Reshaping a nanobody against a copper amine oxidase N-terminal domain-containing protein

The starting design is a nanobody that lays all three binding loops, its CDRs, against a copper amine oxidase N-terminal domain-containing protein from the Terrabacteria group. Nothing here is measured in a lab: the structures and the effect of every substitution are computed.

Target: YALPFKVTAENPQPTPKSVDKVSIVINNVHLKDTGYLKDGVSHLPIRAVTEAIGGKVEWHPDTKQVTVNGHDLKETIENGVSYAPARELATVLGLQVDWDGTTKTVKLSKGCECK

Starting nanobody: EVQLVESGGGLVQAGDSLRLSCTASGRTLSDAYVAWFRQAPGKEREFVSVIYVRYGITDYADSVRGRFSISADSAKNTVYLQMNSLKPEDTAVYYCAVDTLLRDGNDYDEKTYDHWGQGTQVTVSS

Backbone model:
Amino acid sequence: YALPFKVTAENPQPTPKSVDKVSIVINNVHLKDTGYLKDGVSHLPIRAVTEAIGGKVEWHPDTKQVTVNGHDLKETIENGVSYAPARELATVLGLQVDWDGTTKTVKLSKGCECK
Amino acid sequence: EVQLVESGGGLVQAGDSLRLSCTASGRTLSDAYVAWFRQAPGKEREFVSVIYVRYGITDYADSVRGRFSISADSAKNTVYLQMNSLKPEDTAVYYCAVDTLLRDGNDYDEKTYDHWGQGTQVTVSS
């Protein structure tokens, strides 16, 4: 049932801005998996990131919790995938984290504490 | 709403130790990143140390690594900076800062932290 104007005044509410996808780079290698940005916080796919660096991920069905290297993470489940804040995940994995707001990219690295 | 109070600063001689405390009120630190920064006269504020209180995971600036130790007592809502083998170069106002929002940024950048104490003076004479 169309309005007389072509203007979208009765349009569905606009989708959130397109800043919701986050690219992931680990040691200068782009992952095919992406994260999402919400309220200034990038959320990364826990298993994809953790396994990319050889870490251990465990799912606990009875508590519905994800542990990474023995640490419980604050996860959000989207489409059957568990996500965690990038800084927290990097901390638990012993990675340095950088954010490039221009490219919407989280860069993770095993930084050397070079003296 | 969140208030941070530093204590433990003072005047000491090179080689001495001091322990700084940062006690929070208005919010628990249990899921927070808590960092110490310092600012010497005429210098920019610089990162010293950070702890993610939830897991006790720490990091340090290279200039203090091996001499300073950061720790937390979640029951007292307090973070400590143990400063050993102090040098005159460590003279500065030391600030406690907290990030509770986990916004994107790096742990070493002061802009990452959303609440700050007023600072405590540490003076190390030679």

Numbering runs sequentially along each chain, with no antibody scheme. The binder's CDR1 and CDR2 cover the target's helical Glu88, Thr91 and Val92 and the loop from His71 to Lys74. CDR3 reaches the target's strands at Ser42 and Trp99, and forms salt bridges with its Arg87. Each round modifies the best design so far.

What does Gly105Asp do in the binder's CDR3? Predicted binding is much stronger, and the substitution is kept. Glycine only grazes the target, whereas Asp105 hydrogen-bonds through its backbone to target Arg87. The binder's Asn106 and Asp107 gain backbone bonds to target Val97 and Gln96, although some contacts earlier in CDR3 disappear. Replacing flexible glycine may settle this version of the loop against the strand.

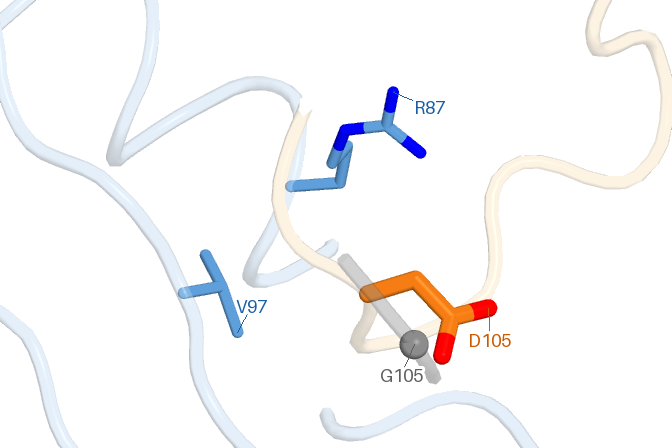
Gly105Asp near target Arg87 and Val97, with the old side chain gray, the new one orange and target residues blue. Throughout, dashed lines are the polar contacts of just the one model drawn; a bond that most other predictions lack is treated as absent in the text.

How about reversing a CDR2 charge with Arg54Asp? It is predicted to be deleterious and is dropped. Arginine forms a salt bridge with target Glu88, despite lying near the positive Lys74. Aspartate holds no lasting contact, probably because it is too short and Glu88 repels it.

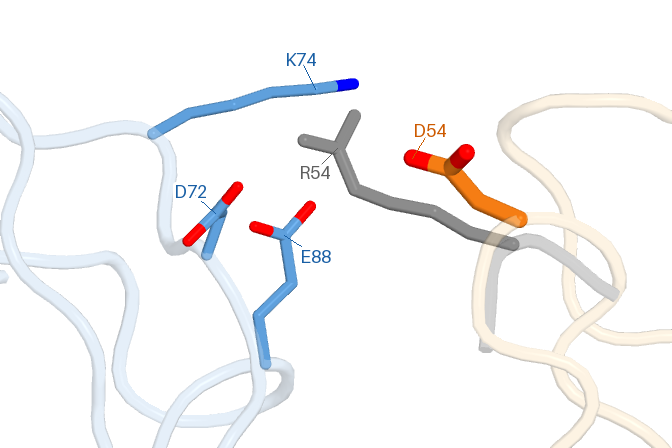
Arg54Asp with target Asp72, Lys74 and Glu88.

What happens with Tyr55Lys in CDR2 and Leu102Tyr in CDR3? The calculation strongly disfavors the pair. Tyr55 lies against target His71, Leu73, Glu88 and Val92, hydrogen-bonding to Glu88 and the Asp72 backbone, while Leu102 hardly reaches the target. The variant cannot be placed reliably, so contacts do not explain the result.

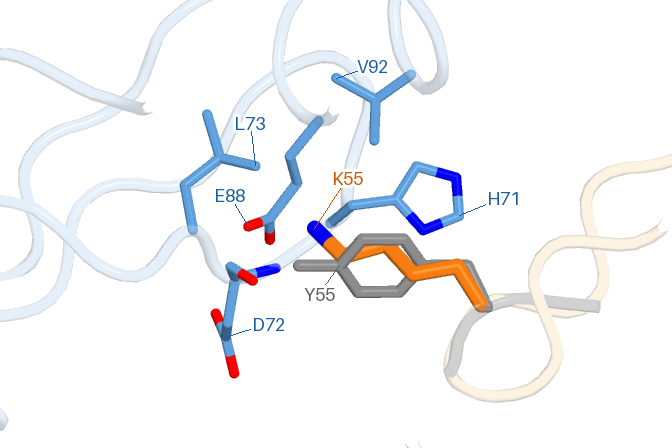
Tyr55Lys, laid onto the earlier pose, with target His71, Asp72, Leu73, Glu88 and Val92.

And the combination of Tyr52Val, Tyr55Phe and Asp104Gly? It underperforms badly in silico, with no dependable binding mode. It shrinks the binder's contact with target Glu88 and Thr91 at position 52, removes the hydroxyl at 55, and deletes the side chain facing target Ser42 at 104. Any of these could matter.

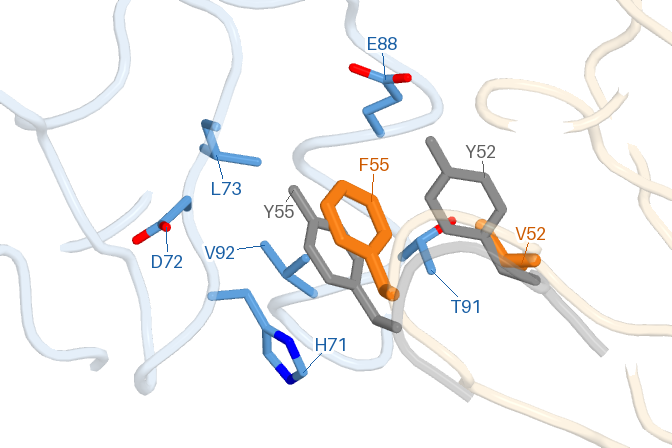
Tyr55Phe and Tyr52Val with target His71, Asp72, Glu88, Thr91 and Val92.

Where does Asn106Tyr lead? Predicted binding is far weaker, and the pose becomes uncertain. The binder's Asn106 pairs backbone to backbone with target Val97 and hydrogen-bonds to Asp98. A bulky ring may not fit that close approach.

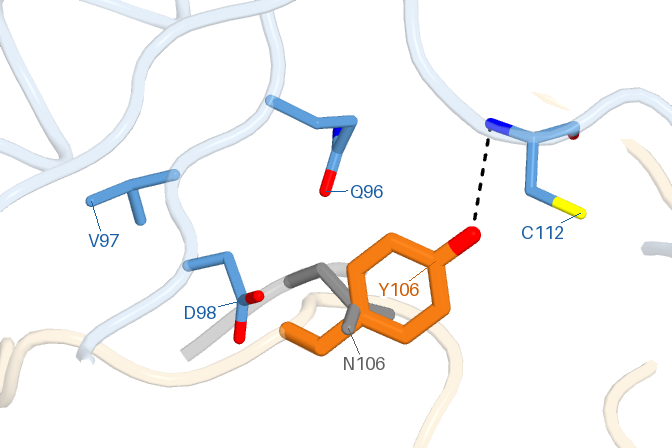
Asn106Tyr with target Gln96, Val97, Asp98 and Cys112.

What of Tyr52Met with Tyr55Arg in CDR2? The pair is predicted to be neutral and is not adopted. Methionine preserves the contact with target Glu88 and Thr91. Arginine gives up target His71 and Leu73 but keeps the Asp72 backbone bond and forms a salt bridge with Glu88. Elsewhere, binder Asp31 loses its bridge to target Lys74, so gains and losses may cancel.

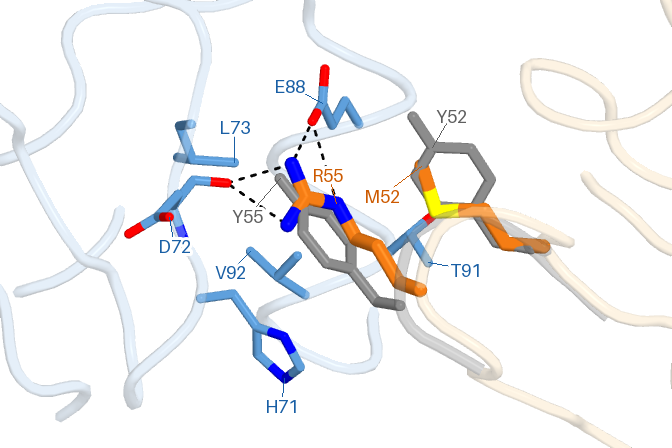
Tyr55Arg and Tyr52Met with target His71, Asp72, Leu73, Glu88 and Thr91.

How do Tyr33Trp, Asp105Leu and Tyr108Val fare together? They are predicted to be very harmful. In CDR1, tryptophan still reaches target Thr91 but loses tyrosine's bond to the Arg87 backbone. Leu105 also loses a bond to Arg87, and Val108 trades target Gln96 and Gly111 for Cys112 and Cys114. No single substitution can be blamed.

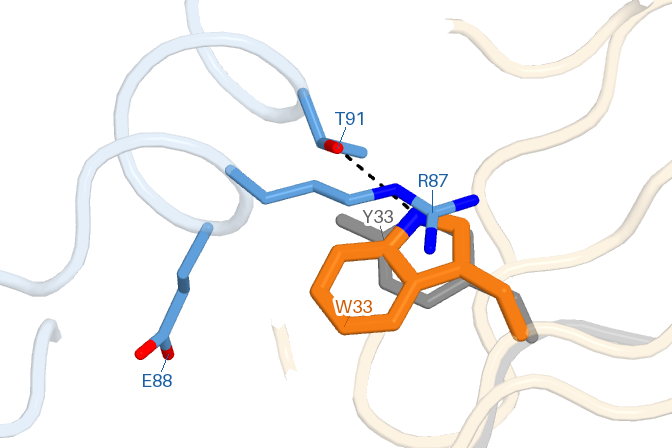
Tyr33Trp with target Arg87, Glu88 and Thr91.

What does Asp104Thr bring to CDR3? The calculation disfavors it heavily. Threonine retains aspartate's hydrogen bonds to target Ser42 and its contact with Trp99, and even adds a backbone bond to Gly40. However, binder Asp107 loses its hydrogen bonds to target Gln96. A locally comfortable residue may disturb the rest of the loop.

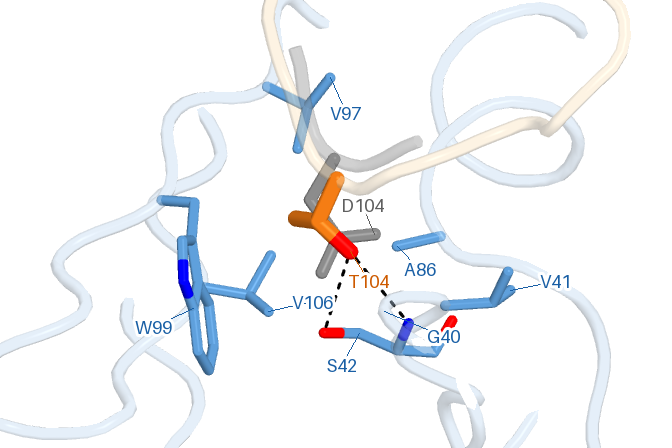
Asp104Thr with target Gly40, Ser42, Trp99 and Val106.

And Asp104Glu, which keeps the charge? Predicted binding is much weaker, with no trustworthy pose. Glutamate is just one carbon longer, suggesting that the site at target Ser42 and Trp99 needs aspartate's reach as well as its chemistry.

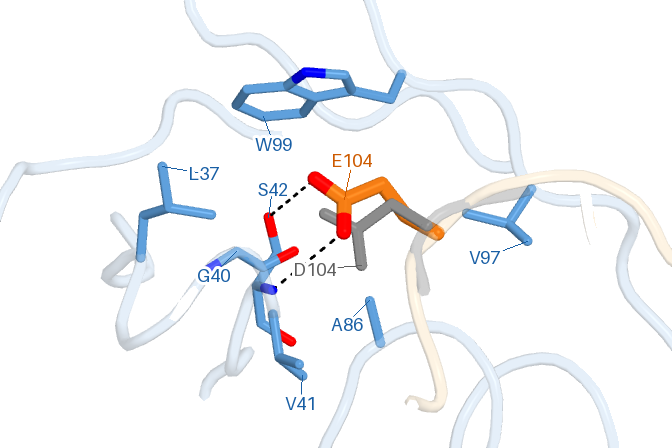
Asp104Glu with target Gly40, Val41, Ser42 and Trp99.

What follows from Asp31Trp, Arg54Gln and Asp107Thr? The trio is predicted to be severely deleterious and yields no reliable placement. The original residues form salt bridges with target Lys74, Glu88 and Arg87, respectively. Removing those charges together plausibly explains the drop, though their shares are unknown.

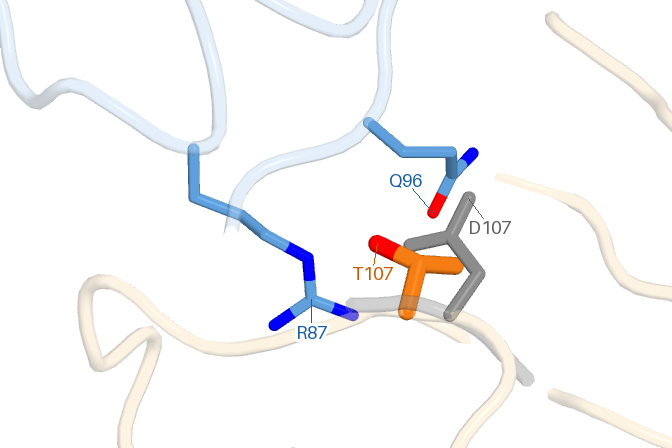
Asp107Thr, laid onto the earlier pose, with target Arg87 and Gln96.

How is Tyr108Asp in CDR3 received? It falls far behind in silico, and its position on the target is unresolved. Tyrosine rests against target Gln96 and Gly111, and a small charged group probably cannot replace that broad surface.

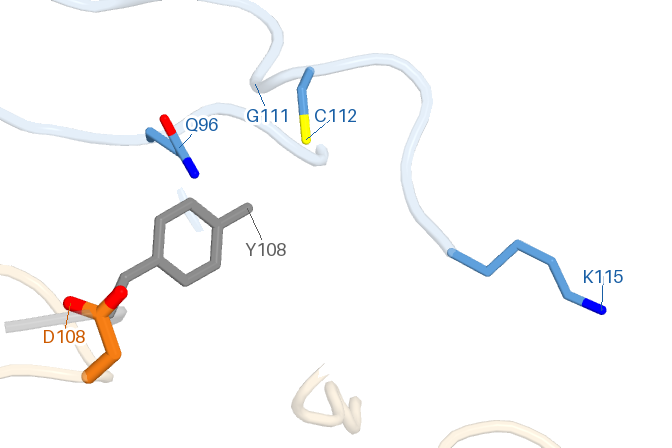
Tyr108Asp with target Gln96, Gly111, Cys112 and Lys115.

What about Asp107Tyr next door? It is predicted to be highly harmful. Tyrosine still touches and hydrogen-bonds to target Gln96, but the salt bridge with Arg87 goes, as does the backbone pairing of binder Asn106 with target Val97. The carboxylate seems to help anchor this stretch.

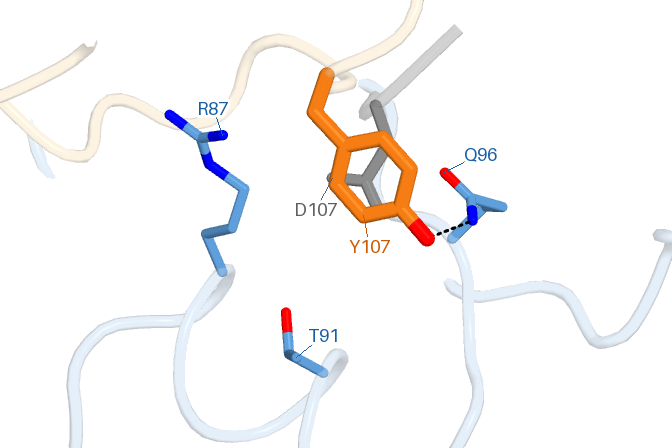
Asp107Tyr with target Arg87, Thr91 and Gln96.

What do Tyr55Lys and Asp59Arg do together in CDR2? They are predicted to be beneficial, and both join the best design so far. Lysine surrenders tyrosine's broad contact but keeps the bond to the target's Asp72 backbone and adds a salt bridge with that residue. Asp59 merely brushes target Gln96, whereas arginine lies against it and hydrogen-bonds to the Leu95 backbone. Either could drive the gain, and Lys55's earlier showing evidently depends on its company.

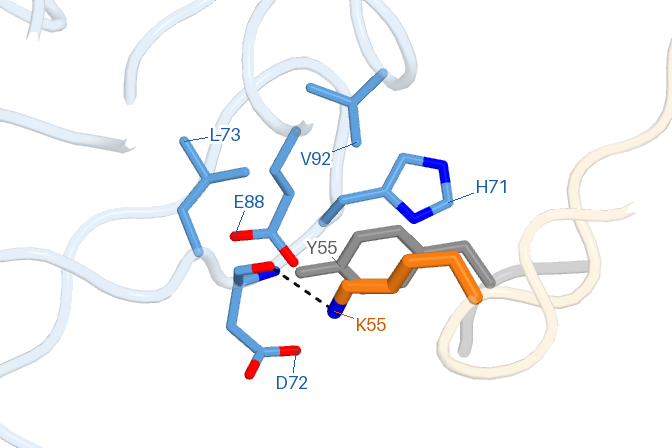
Tyr55Lys with target His71, Asp72, Leu73, Glu88 and Val92.

How does Leu102Phe fare in CDR3? Predicted binding weakens sharply. Leucine skims target Val41, Lys74 and Arg87, while phenylalanine settles against Lys74. Binder Arg54 gains bonds to target Asp72, and binder Asp105 loses its bond to Arg87. These mixed changes do not explain so large a drop.

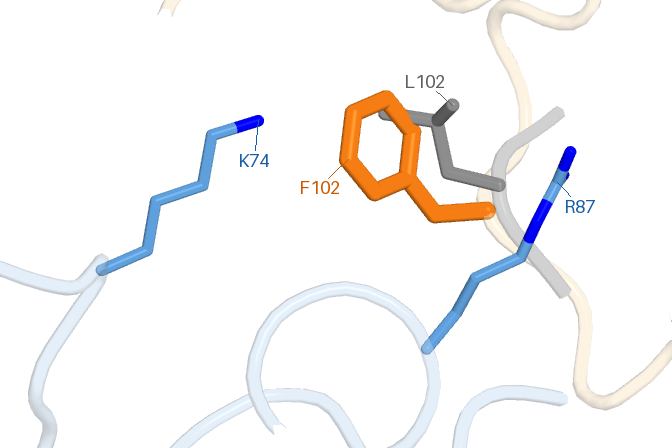
Leu102Phe with target Lys74 and Arg87.

What if Leu102Tyr comes with Asn106Pro? The pair is strongly disfavored by the calculation, leaving no credible pose. Leu102 has little contact to lose, but Asn106 engages target Gln96, Val97 and Asp98. Proline lacks a backbone NH and restricts the chain, making it a plausible cause.

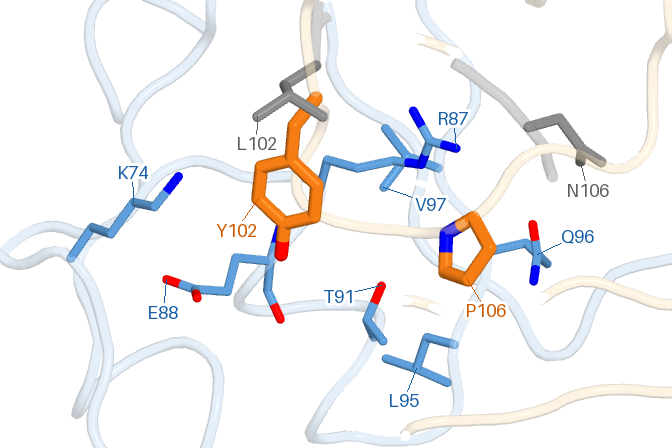
Leu102Tyr and Asn106Pro, laid onto the earlier pose, with target Lys74, Arg87, Gln96 and Val97.

And Asn106Pro by itself? It underperforms by a wide margin in silico. Proline makes no persistent contact, the binder shifts, and its Arg59 and Asp107 lose their bonds to target Leu95 and Arg87. This substitution alone could account for the previous round, probably by breaking the pairing with target Val97.

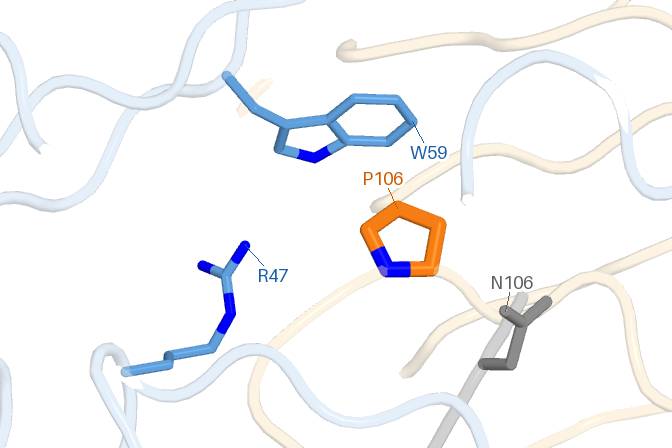
Asn106Pro, with the old binder laid onto the new pose, near target Arg47 and Trp59.

What comes of Leu101Ala, Leu102Tyr and Asp105Gly in CDR3? The set is predicted to be helpful and is kept. Leu101 has no stable contact, and alanine just grazes target Val41. Tyr102 lies against target Lys74, Pro85 and Glu88, a wider footprint than leucine or phenylalanine makes. Restoring Gly105 gives up its backbone bond to target Arg87, while binder Arg54 gains bonds to target Asp72. A smaller neighbor and a more flexible loop may let tyrosine fit, but no substitution earns the credit alone.

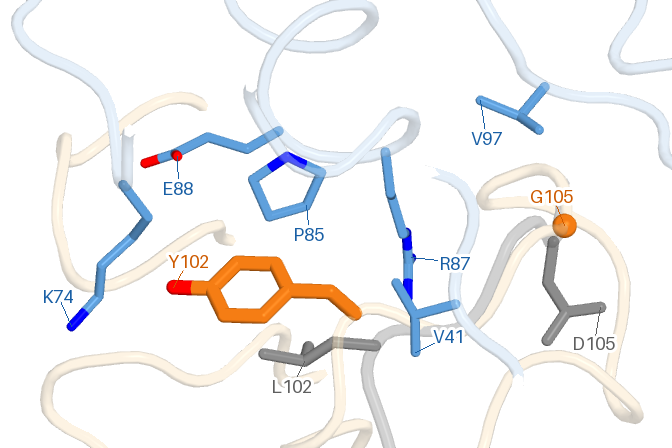
Leu102Tyr and Asp105Gly with target Val41, Lys74, Pro85, Arg87, Glu88 and Val97.

This design is the best overall, with a confidently modelled interface and much stronger predicted binding than the start. It carries Tyr55Lys, Asp59Arg, Leu101Ala and Leu102Tyr, with position 105 back at glycine.

Final nanobody: EVQLVESGGGLVQAGDSLRLSCTASGRTLSDAYVAWFRQAPGKEREFVSVIYVRKGITRYADSVRGRFSISADSAKNTVYLQMNSLKPEDTAVYYCAVDTAYRDGNDYDEKTYDHWGQGTQVTVSS

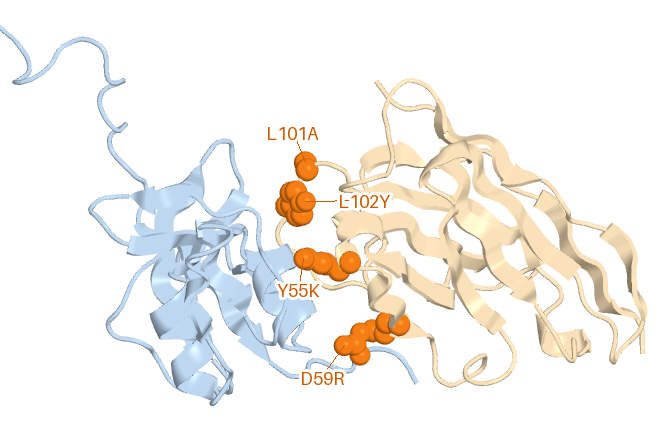
The final complex, with the target pale blue, the binder pale orange and side chains that differ from the start as orange spheres.

So what does this target want? The predictions favor matched charges: binder Arg54 and Lys55 toward the target's acidic Asp72 and Glu88, Asp31 toward its Lys74, and Asp99 and Asp107 toward its Arg87. Along the target's strands, they favor the binder's short polar Asp104 at Ser42 and Asn106 at Val97 and Asp98, with the broad Tyr108 against Gln96. Binder Tyr33, Tyr52 and Ile57 cover the target helix around Thr91, though methionine at 52 is tolerated alongside Arg55. Tyrosine at 102 is favored only together with Ala101 and Gly105.

In the binder, the predictions argue against an acid at 54 or 108, phenylalanine at 102, threonine or glutamate at 104, tyrosine or proline at 106, and tyrosine at 107. Above all, they favor keeping CDR3's polar anchors and its backbone pairing with the target intact.